Scientist: The target is the sulfurtransferase-like selenium metabolism protein YedF from Proteinivoraceae, possibly a single domain of it: MKTIDNSNLACPQPVINTKKAIEQGLPVISIVDNEIAKENVLKLCNKMGVEAKVDIKSSKFEIFISGVRGIVDHKVSDLEGVYLITSKVMGKGDDKLGEALMKAFIYTLSQREQAPRKIMLLNSGVFLAAENSQVISQLEEMKGKGTDITSCGTCLDFYQLEDKLAVGSVTNMYDIVENLATEKVITI

The starting antibody Fv, numbered sequentially along each chain, is: VH: QVQLVQSGAEVKKPGSSVKVSCKASGYTFTNFAISWVRQAPGQGLEYLGYIDAKDGDTNYNEKFKGRVTITADKSTSTAYMELSSLRSEDTAVYYCARGLLTDLLGPSLSVWGQGTMVTVSS VL: DVVMTQSPLSLPVTLGQPASISCRSSQSLVNIFGFTGLNWFQQRPGQSPRRLIYKASIRSSGVPDRFSGSGSGTDFTLKISRVEAEDVGVYYCMQNLHWPPTFGQGTKLEIK

Predicted complex (target, then binder):
């Protein structure tokens, strides 16, 4: 899923950017910061025959753009599942066993035919994507298949990993909560 | 190696504008905020504002709001600061600085550019 | 704006001796989660600032262990256990909890 931030952009740029993203593949989220831009993006979606839903967050409009109206071949996602990994160890108990279980989990997940859509790393889970992690190659493999791998920025800062993130990008608590609230998230 | 490389020194007349660039390398540009800080000759440091390189969200020191504009170009990993309606008291070295984004504190300015001298004189 | 007050503003020190720089804020720098938004920077002559300490007490990567930060609430201290010639420069505290971030006036450290 592709998100396009069109905040602080003058007409007609939000429409141009949104059209380019739709042409590259659905679904798309287009973020605009004014009523006129929102209406213009909705007009574009109607012209292109795609479904659009507007959600108002923090004085901005998030426009979720999905499938073609009417009789359409549904695209089946090659990516499935959203994961929140809350620790570098899997399960409560012995830490050496938990580390081995987490490695086995990440390896097994990386070998599935359908890669996850998203992996969110939280608390000590951020170590899995940091330098010297034993699962870097598995995470890179999943990223190569399209998995969105994100690490909590507050957690990276706490563990002094600011310059040691080896795979994926930085996220924040707002994004994590948004996923927990709107997706079927598997917590490990 | 993490670097922020800024554009060269500028001499400007009062009332004009200046735009300073800050090119980032050695890290994922969109994972950090870019802040701008200035230092008048022989003086201390003054914070201007930042941009979140991921979503383009900005926050400005009220002292400069209306005169300062901070932007970023993800495709070139470059941030820009433009200061308008220049006055002689805007003569300073302007620094960009990178800070990790967290939910708990503002940017902490972990890496700094080399600075850009902007001289405003008639 | 939060006012950051440093003392002393000028600090002559003999090589090998300790140095201590104080920073006081006009408001508490501890957020409701217990994190402290206090940073220390070093600016060597002719150079850009370099972060030494963040969150009051955490050394940045590559900063020698002779530098340490301490303090709580509104009163903070940067200590150099044994001053070396390369430590000459101006030291600034900065708060990043309250908007906008604000700096102390600077403390110029010189070798006697």
């Amino acid at each position: 899923m592709k998100t396009i931030d069109n905040s602080n952009l003058a007409c007609p740029q939000p429409v141009i950017n949104t059209k380019k993203a739709i042409e590259q593949g659905l679904p798309v989220i287009s973020i605009v910061d004014n009523e006129i831009a929102k209406e213009n993006v909705l007009k574009l979606c109607n012209k292109m025959g795609v479904e659009a839903k507007v959600d108002i967050k923090s004085s901005k409009f998030e426009i979720f753009i999905s499938g073609v109206r009417g009789i359409v071949d549904h695209k089946v996602s090659d990516l499935e599942g959203v994961y929140l990994i809350t620790s570098k160890v899997m399960g409560k108990g012995d830490d050496k066993l938990g580390e081995a279980l987490m490695k086995a989990f990440i390896y097994t997940l990386s070998q599935r035919e359908q890669a996850p859509r998203k992996i969110m790393l939280l608390n000590s889970g951020v170590f899995l994507a940091a330098e010297n992690s034993q699962v870097i190659s598995q995470l890179e493999e999943m990223k190569g298949k399209g998995t969105d791998i994100t690490s909590c920025g507050t957690c990276l800062d706490f563990y002094q990993l600011e310059d040691k993130l080896a795979v994926g990008s930085v996220t924040n608590m707002y994004d994590i909560v948004e996923n927990l609230a709107t997706e079927k998230v598997i917590t490990i | 190696q993490v670097q922020l490389v800024q554009s060269g020194a500028e001499v400007k007349k009062p009332g004009s504008s200046v735009k300073v660039s800050c090119k980032a390398s050695g890290y994922t540009f969109t994972n950090f905020a870019i802040s701008w800080v200035r230092q008048a000759p022989g003086q201390g440091l003054e914070y201007l504002g930042y941009i979140d390189a991921k979503d383009g969200d900005t926050n400005y020191n009220e002292k400069f709001k209306g005169r300062v504009t901070i932007t970023a170009d993800k495709s070139t990993s470059t941030a820009y600061m433009e200061l308008s309606s220049l006055r002689s008291e805007d003569t300073a070295v302007y620094y960009c600085a990178r800070g990790l984004l967290t939910d708990l504190l503002g940017p902490s300015l972990s890496v700094w550019g080399q600075g850009t001298m902007v001289t405003v004189s008639s | 704006d939060v006012v950051m007050t440093q003392s002393p503003l000028s600090l002559p020190v003999t090589l090998g001796q300790p140095a201590s720089i104080s920073c006081r804020s006009s408001q508490s720098l501890v957020n409701i989660f217990g994190f402290t938004g206090l940073n220390w920077f070093q600016q060597r002559p002719g150079q850009s600032p370099r972060r030494l300490i963040y969150k009051a007490s955490i050394r940045s990567s590559g900063v020698p262990d002779r530098f340490s930060g301490s303090g709580s609430g509104t009163d903070f201290t940067l200590k150099i256990s044994r001053v070396e010639a390369e430590d000459v420069g101006v030291y600034y505290c900065m708060q990043n909890l309250h908007w906008p971030p604000t700096f102390g006036q600077g403390t110029k450290l010189e070798i006697k």

Every structure and binding effect here is a computer prediction, not a measurement.

The first round is H:L100Y + H:S110R. Which is predicted to bind more tightly, this variant or the starting design?

Colleague: The starting design, by far. Its CDR-H3 residue H:L100 nestles against the target's L156, D157, E162 and V170, while H:S110 hydrogen-bonds to E162. The variant has no reliable pose. Both replacements are bulkier and may crowd the site, but their effects cannot be separated.

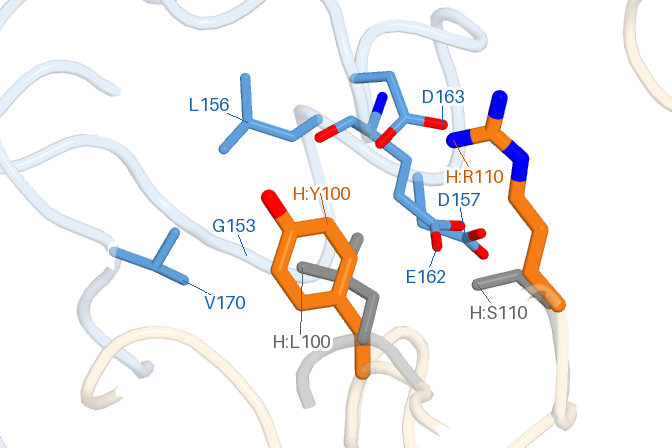
H:L100Y + H:S110R laid onto the earlier pose near target L156, D157, E162 and V170, with old side chains gray, new ones orange and target residues blue. The close-ups each come from a single predicted structure, whose polar contacts are dashed; the text follows the consensus of the predictions, so the two can differ.

Scientist: Is predicted binding preserved, improved or reduced after H:F32L + H:D103K?

Colleague: Greatly reduced. H:F32 rests against target E162, and H:D103 hydrogen-bonds to target T154 and the backbone of M173. A lysine side chain cannot accept hydrogen bonds as aspartate does, which could undo that network. However, the variant cannot be placed with confidence, and the lost aromatic ring may also matter.

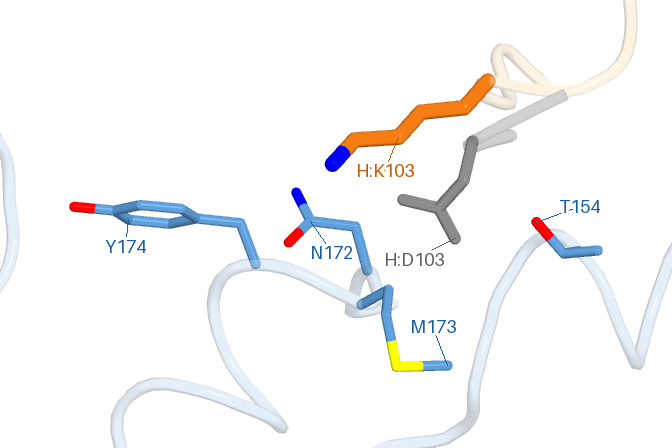
H:D103K beside target T154, N172, M173 and Y174.

Scientist: Does H:L104F raise, lower or preserve expected binding?

Colleague: It raises it, making this the best design so far. Both leucine and phenylalanine at this CDR-H3 position lie against T154, in a target helix. The broader ring may cover that surface better, though the contacts alone do not explain the gain.

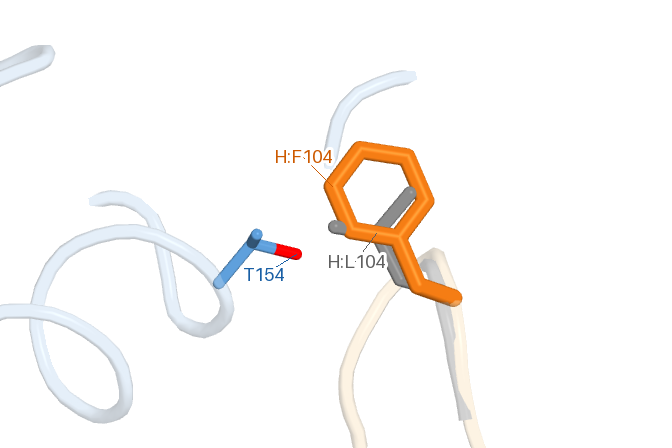
H:L104F next to target T154.

Scientist: Compare H:R98Y + H:F104H with that design. Which has the stronger computed binding?

Colleague: The best design so far, by a wide margin. H:R98 in CDR-H3 forms salt bridges with target E162 and D163, which neutral tyrosine cannot replace. Histidine also makes the ring beside target T154 more polar. Either could hurt, and there is no dependable pose to inspect.

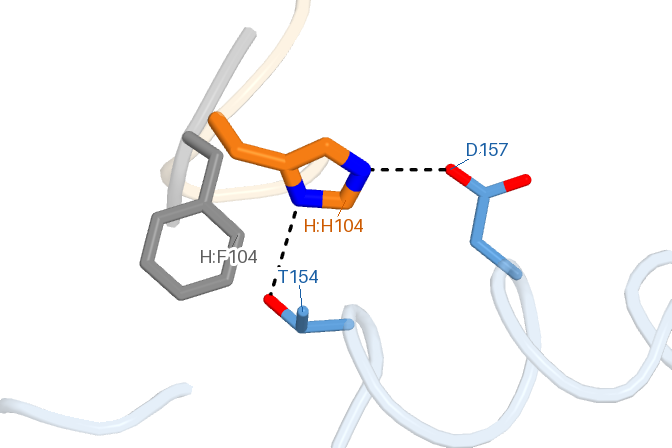
H:F104H with target T154 and D157.

Scientist: Does H:N31S leave modelled binding preserved, improved or reduced?

Colleague: Reduced. In CDR-H1, H:N31 lies along a target strand, touching S169 and V170 and hydrogen-bonding to the V170 backbone. Serine keeps the interactions with V170 but loses S169. Asparagine's extra reach therefore seems useful, and it stays.

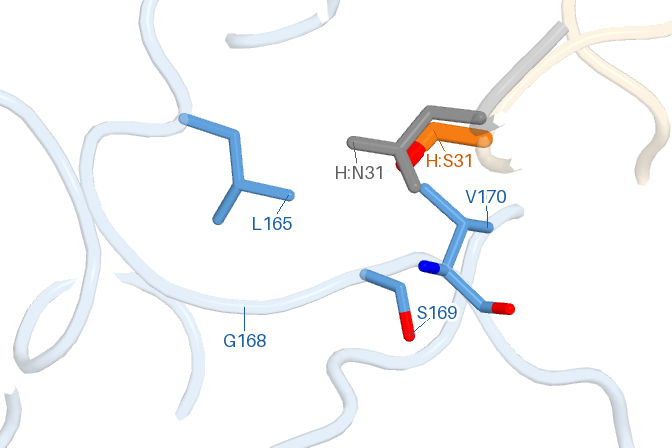
H:N31S alongside target G168, S169 and V170.

Scientist: Is L:Y54K predicted to raise, lower or preserve binding?

Colleague: To preserve it, and the mutation is not kept. This framework tyrosine only grazes target D157 and Q160. Lysine makes salt bridges with D157 and E162 and a hydrogen bond to the D157 backbone. The cost of stripping water from those charges may cancel the benefit of pairing them.

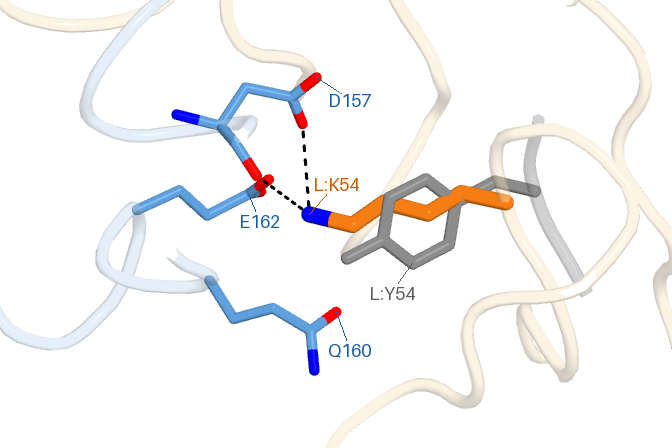
L:Y54K near target D157, Q160 and E162.

Scientist: Which is expected to bind more tightly, H:N31L + H:R98K or the best design so far?

Colleague: The best design so far, by a long way. Leucine lacks the polar amide that H:N31 offers the target strand. Lysine keeps the charge of H:R98, but may not span target E162 and D163 as arginine's broad tip does. With no trustworthy pose for the pair, both explanations remain tentative.

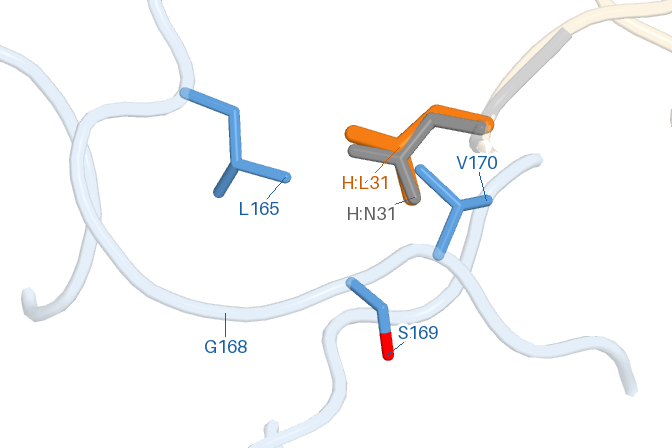
H:N31L laid onto the earlier pose beside target S169 and V170.

Scientist: After H:G99S + L:A56V, is computed binding preserved, improved or reduced?

Colleague: Improved, and both mutations carry forward alongside H:L104F. Neither position touches the target steadily, before or after, so the contacts offer no explanation. Serine might stiffen CDR-H3, or valine might support CDR-L2, but neither can be credited individually.

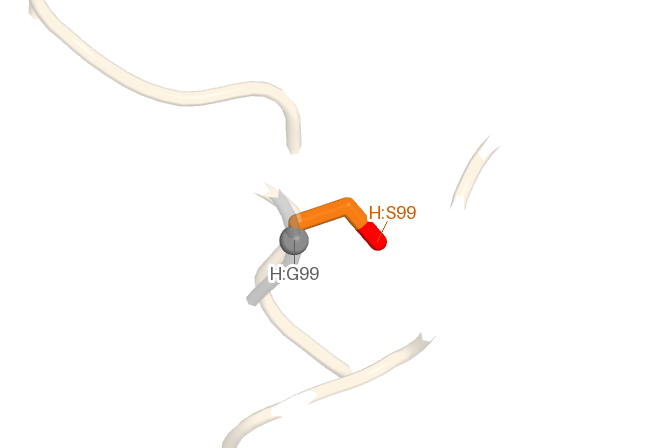
H:G99S, with no target residue close enough to draw.

Scientist: Does L:V30L raise, lower or preserve predicted affinity?

Colleague: It preserves it. This CDR-L1 position has no lasting contact with the target as either valine or leucine, so the extra carbon apparently has little to act on. Valine stays.

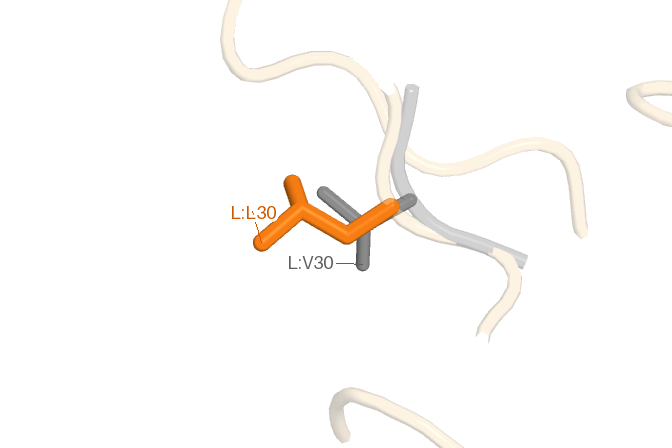
L:V30L, with no target residue within drawing distance.

Scientist: Set L:R59Y against the best design so far. Which binds more tightly in the predictions?

Colleague: Neither; they look about equal, and arginine remains. In CDR-L2, L:R59 just brushes target Q160. The tyrosine variant hydrogen-bonds to Q160 through its own backbone, but that peripheral contact seems to add little.

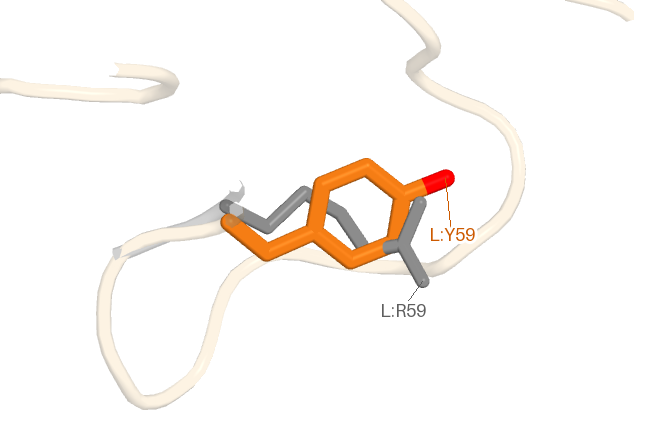
L:R59Y, with no target residue near enough to be shown.

Scientist: Is expected binding preserved, improved or reduced with H:L100Y + H:T102L?

Colleague: Sharply reduced. H:Y100 keeps leucine's target neighbours and adds a hydrogen bond to the E162 backbone. H:T102 touches target T154 and D157, whereas H:L102 keeps only D157, and L:I58 also loses contact with target Q160. The larger side chains may fit poorly despite the added bond. Tyrosine at H:100 again appears in a losing pair, though its own effect is not isolated.

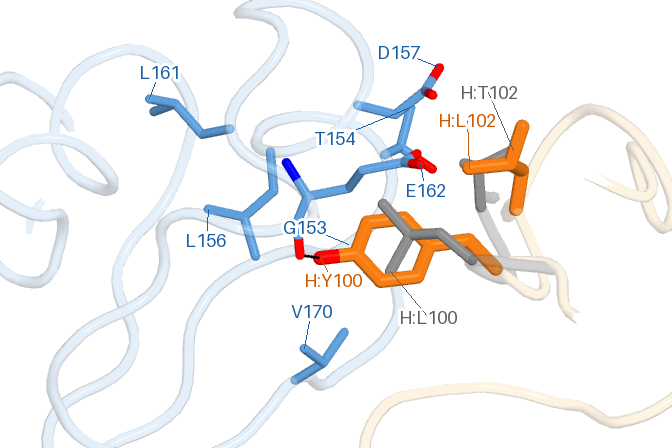
H:L100Y + H:T102L, with the old binder laid onto the new pose, near target T154, L156, D157, E162 and V170.

Scientist: Does H:L100G + H:S110F raise, lower or preserve modelled binding?

Colleague: It lowers it greatly, and no convincing pose emerges. Glycine removes the side chain that sits against target L156, D157, E162 and V170. Phenylalanine replaces the small hydroxyl bonded to E162 with a large nonpolar ring. The pair plausibly leaves a hole in one place and crowds another.

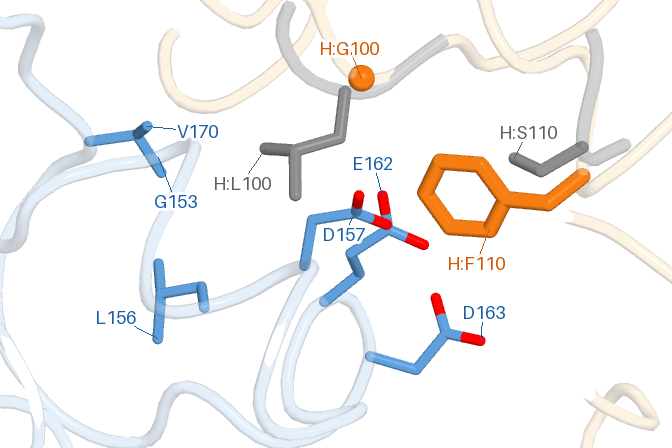
H:L100G + H:S110F among target L156, D157, E162, D163 and V170.

Scientist: Between H:R98Y + L:I58H and the best design so far, which has the higher predicted affinity?

Colleague: The best design so far, by a large margin. Tyrosine again removes the charge that pairs with target E162 and D163, while histidine replaces the CDR-L2 isoleucine resting on target Q160. The variant's placement is uncertain. Every pair that replaces H:R98 fares badly, which suggests the arginine matters without proving it.

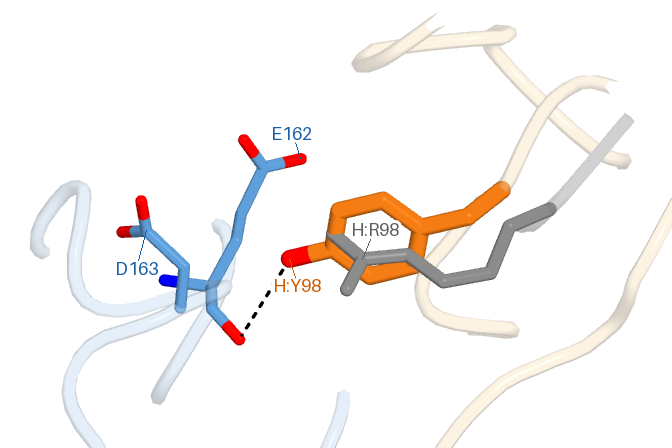
H:R98Y with target E162 and D163.

Scientist: Following H:T102I + L:P101N, is computed binding preserved, improved or reduced?

Colleague: Improved, so both join the best design so far. H:I102 keeps threonine's contacts with target T154 and D157 and also reaches G153, although L:I58 loses target Q160. Isoleucine branches close to the backbone like threonine but offers more nonpolar surface, which may suit the space beside a helix glycine. L:101 in CDR-L3 has no stable target contact either way, yet could contribute indirectly.

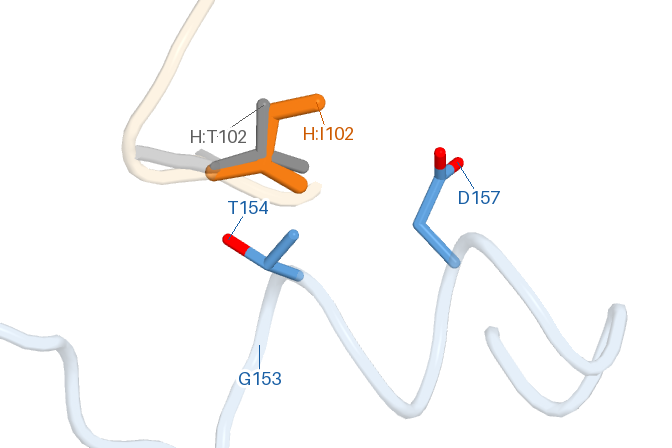
H:T102I against target G153, T154 and D157.

Scientist: Is H:I102R expected to raise, lower or preserve binding?

Colleague: To lower it severely. Arginine still touches target D157 and gains a salt bridge with it, but gives up G153 and T154. Since this mutation comes alone, it is good evidence that a close fit against the helix matters more here than charge pairing.

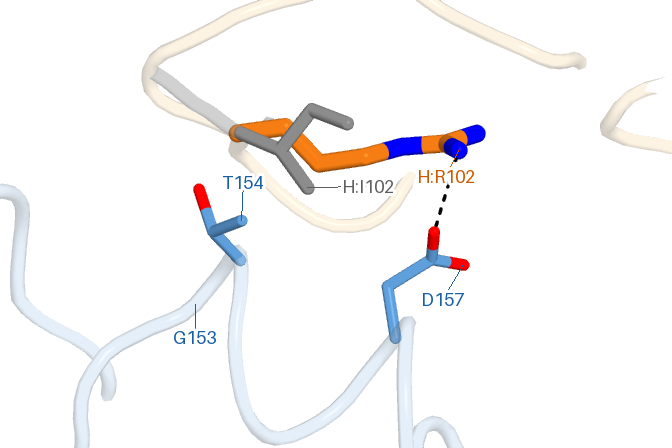
H:I102R beside target G153, T154 and D157.

Scientist: With H:I102S + H:F104L, is predicted binding preserved, improved or reduced?

Colleague: Reduced, so neither is kept. Serine loses target G153 and only skims T154 and D157. H:F104 has no steady target contact by this stage, and leucine regains one with T154. L:F35 and L:I58 also recover contacts with target F158 and Q160, respectively. Those gains apparently cannot offset the thinner packing at H:102, though reversing the earlier H:L104F may cost something too.

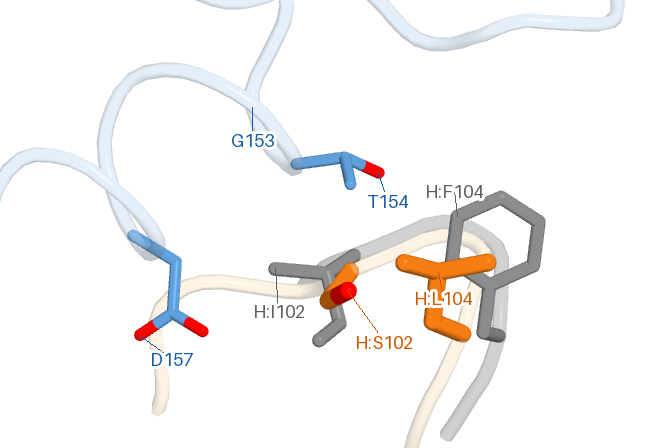
H:I102S + H:F104L near target G153, T154 and D157.

Scientist: Which design is best overall?

Colleague: The one carrying H:G99S + H:T102I + H:L104F + L:A56V + L:P101N. It is predicted to bind far better than the start, with a confidently modelled interface. Its sequence is: VH: QVQLVQSGAEVKKPGSSVKVSCKASGYTFTNFAISWVRQAPGQGLEYLGYIDAKDGDTNYNEKFKGRVTITADKSTSTAYMELSSLRSEDTAVYYCARSLLIDFLGPSLSVWGQGTMVTVSS VL: DVVMTQSPLSLPVTLGQPASISCRSSQSLVNIFGFTGLNWFQQRPGQSPRRLIYKVSIRSSGVPDRFSGSGSGTDFTLKISRVEAEDVGVYYCMQNLHWPNTFGQGTKLEIK

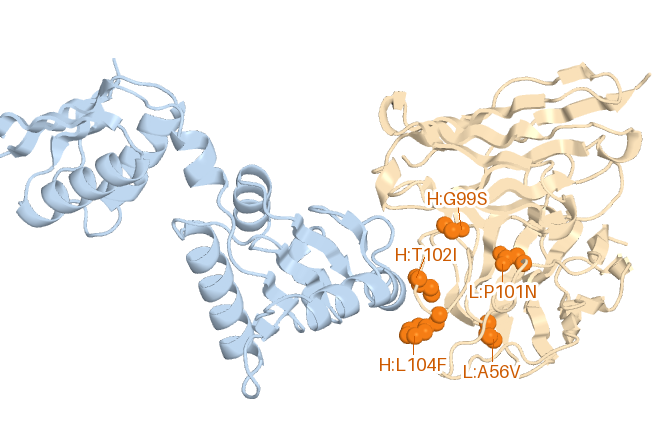
The whole final complex, with the target pale blue, the binder pale orange and side chains that differ from the start as orange spheres.

Scientist: What does this target want from a binder?

Colleague: The predictions favor an interface led by CDR-H3, with snug aliphatic side chains among polar partners. Leucine at H:100 covers target L156, D157, E162 and V170, and isoleucine at H:102 fits against G153, T154 and D157. The target's acidic residues take positive charges or hydrogen-bond donors: H:R98 for E162 and D163, L:K55 for D157, and the small H:S110 for E162, which also meets the ring of H:F32. H:D103 hydrogen-bonds to target T154 and the M173 backbone, while H:N31 and H:K54 hold the backbone of target V170.

They also favor phenylalanine at H:104, for reasons the contacts leave unclear. H:S99, L:V56 and L:N101 arrive in favorable pairs, so their separate value is unknown.

They disfavor arginine at H:102 and shortening H:N31 to serine. On the evidence of paired mutations only, they also argue against replacing H:R98, reversing the charge of H:D103, resizing H:L100 or enlarging H:S110. An added salt bridge or hydrogen bond does not by itself improve predicted binding, and appears to be a poor trade for close packing.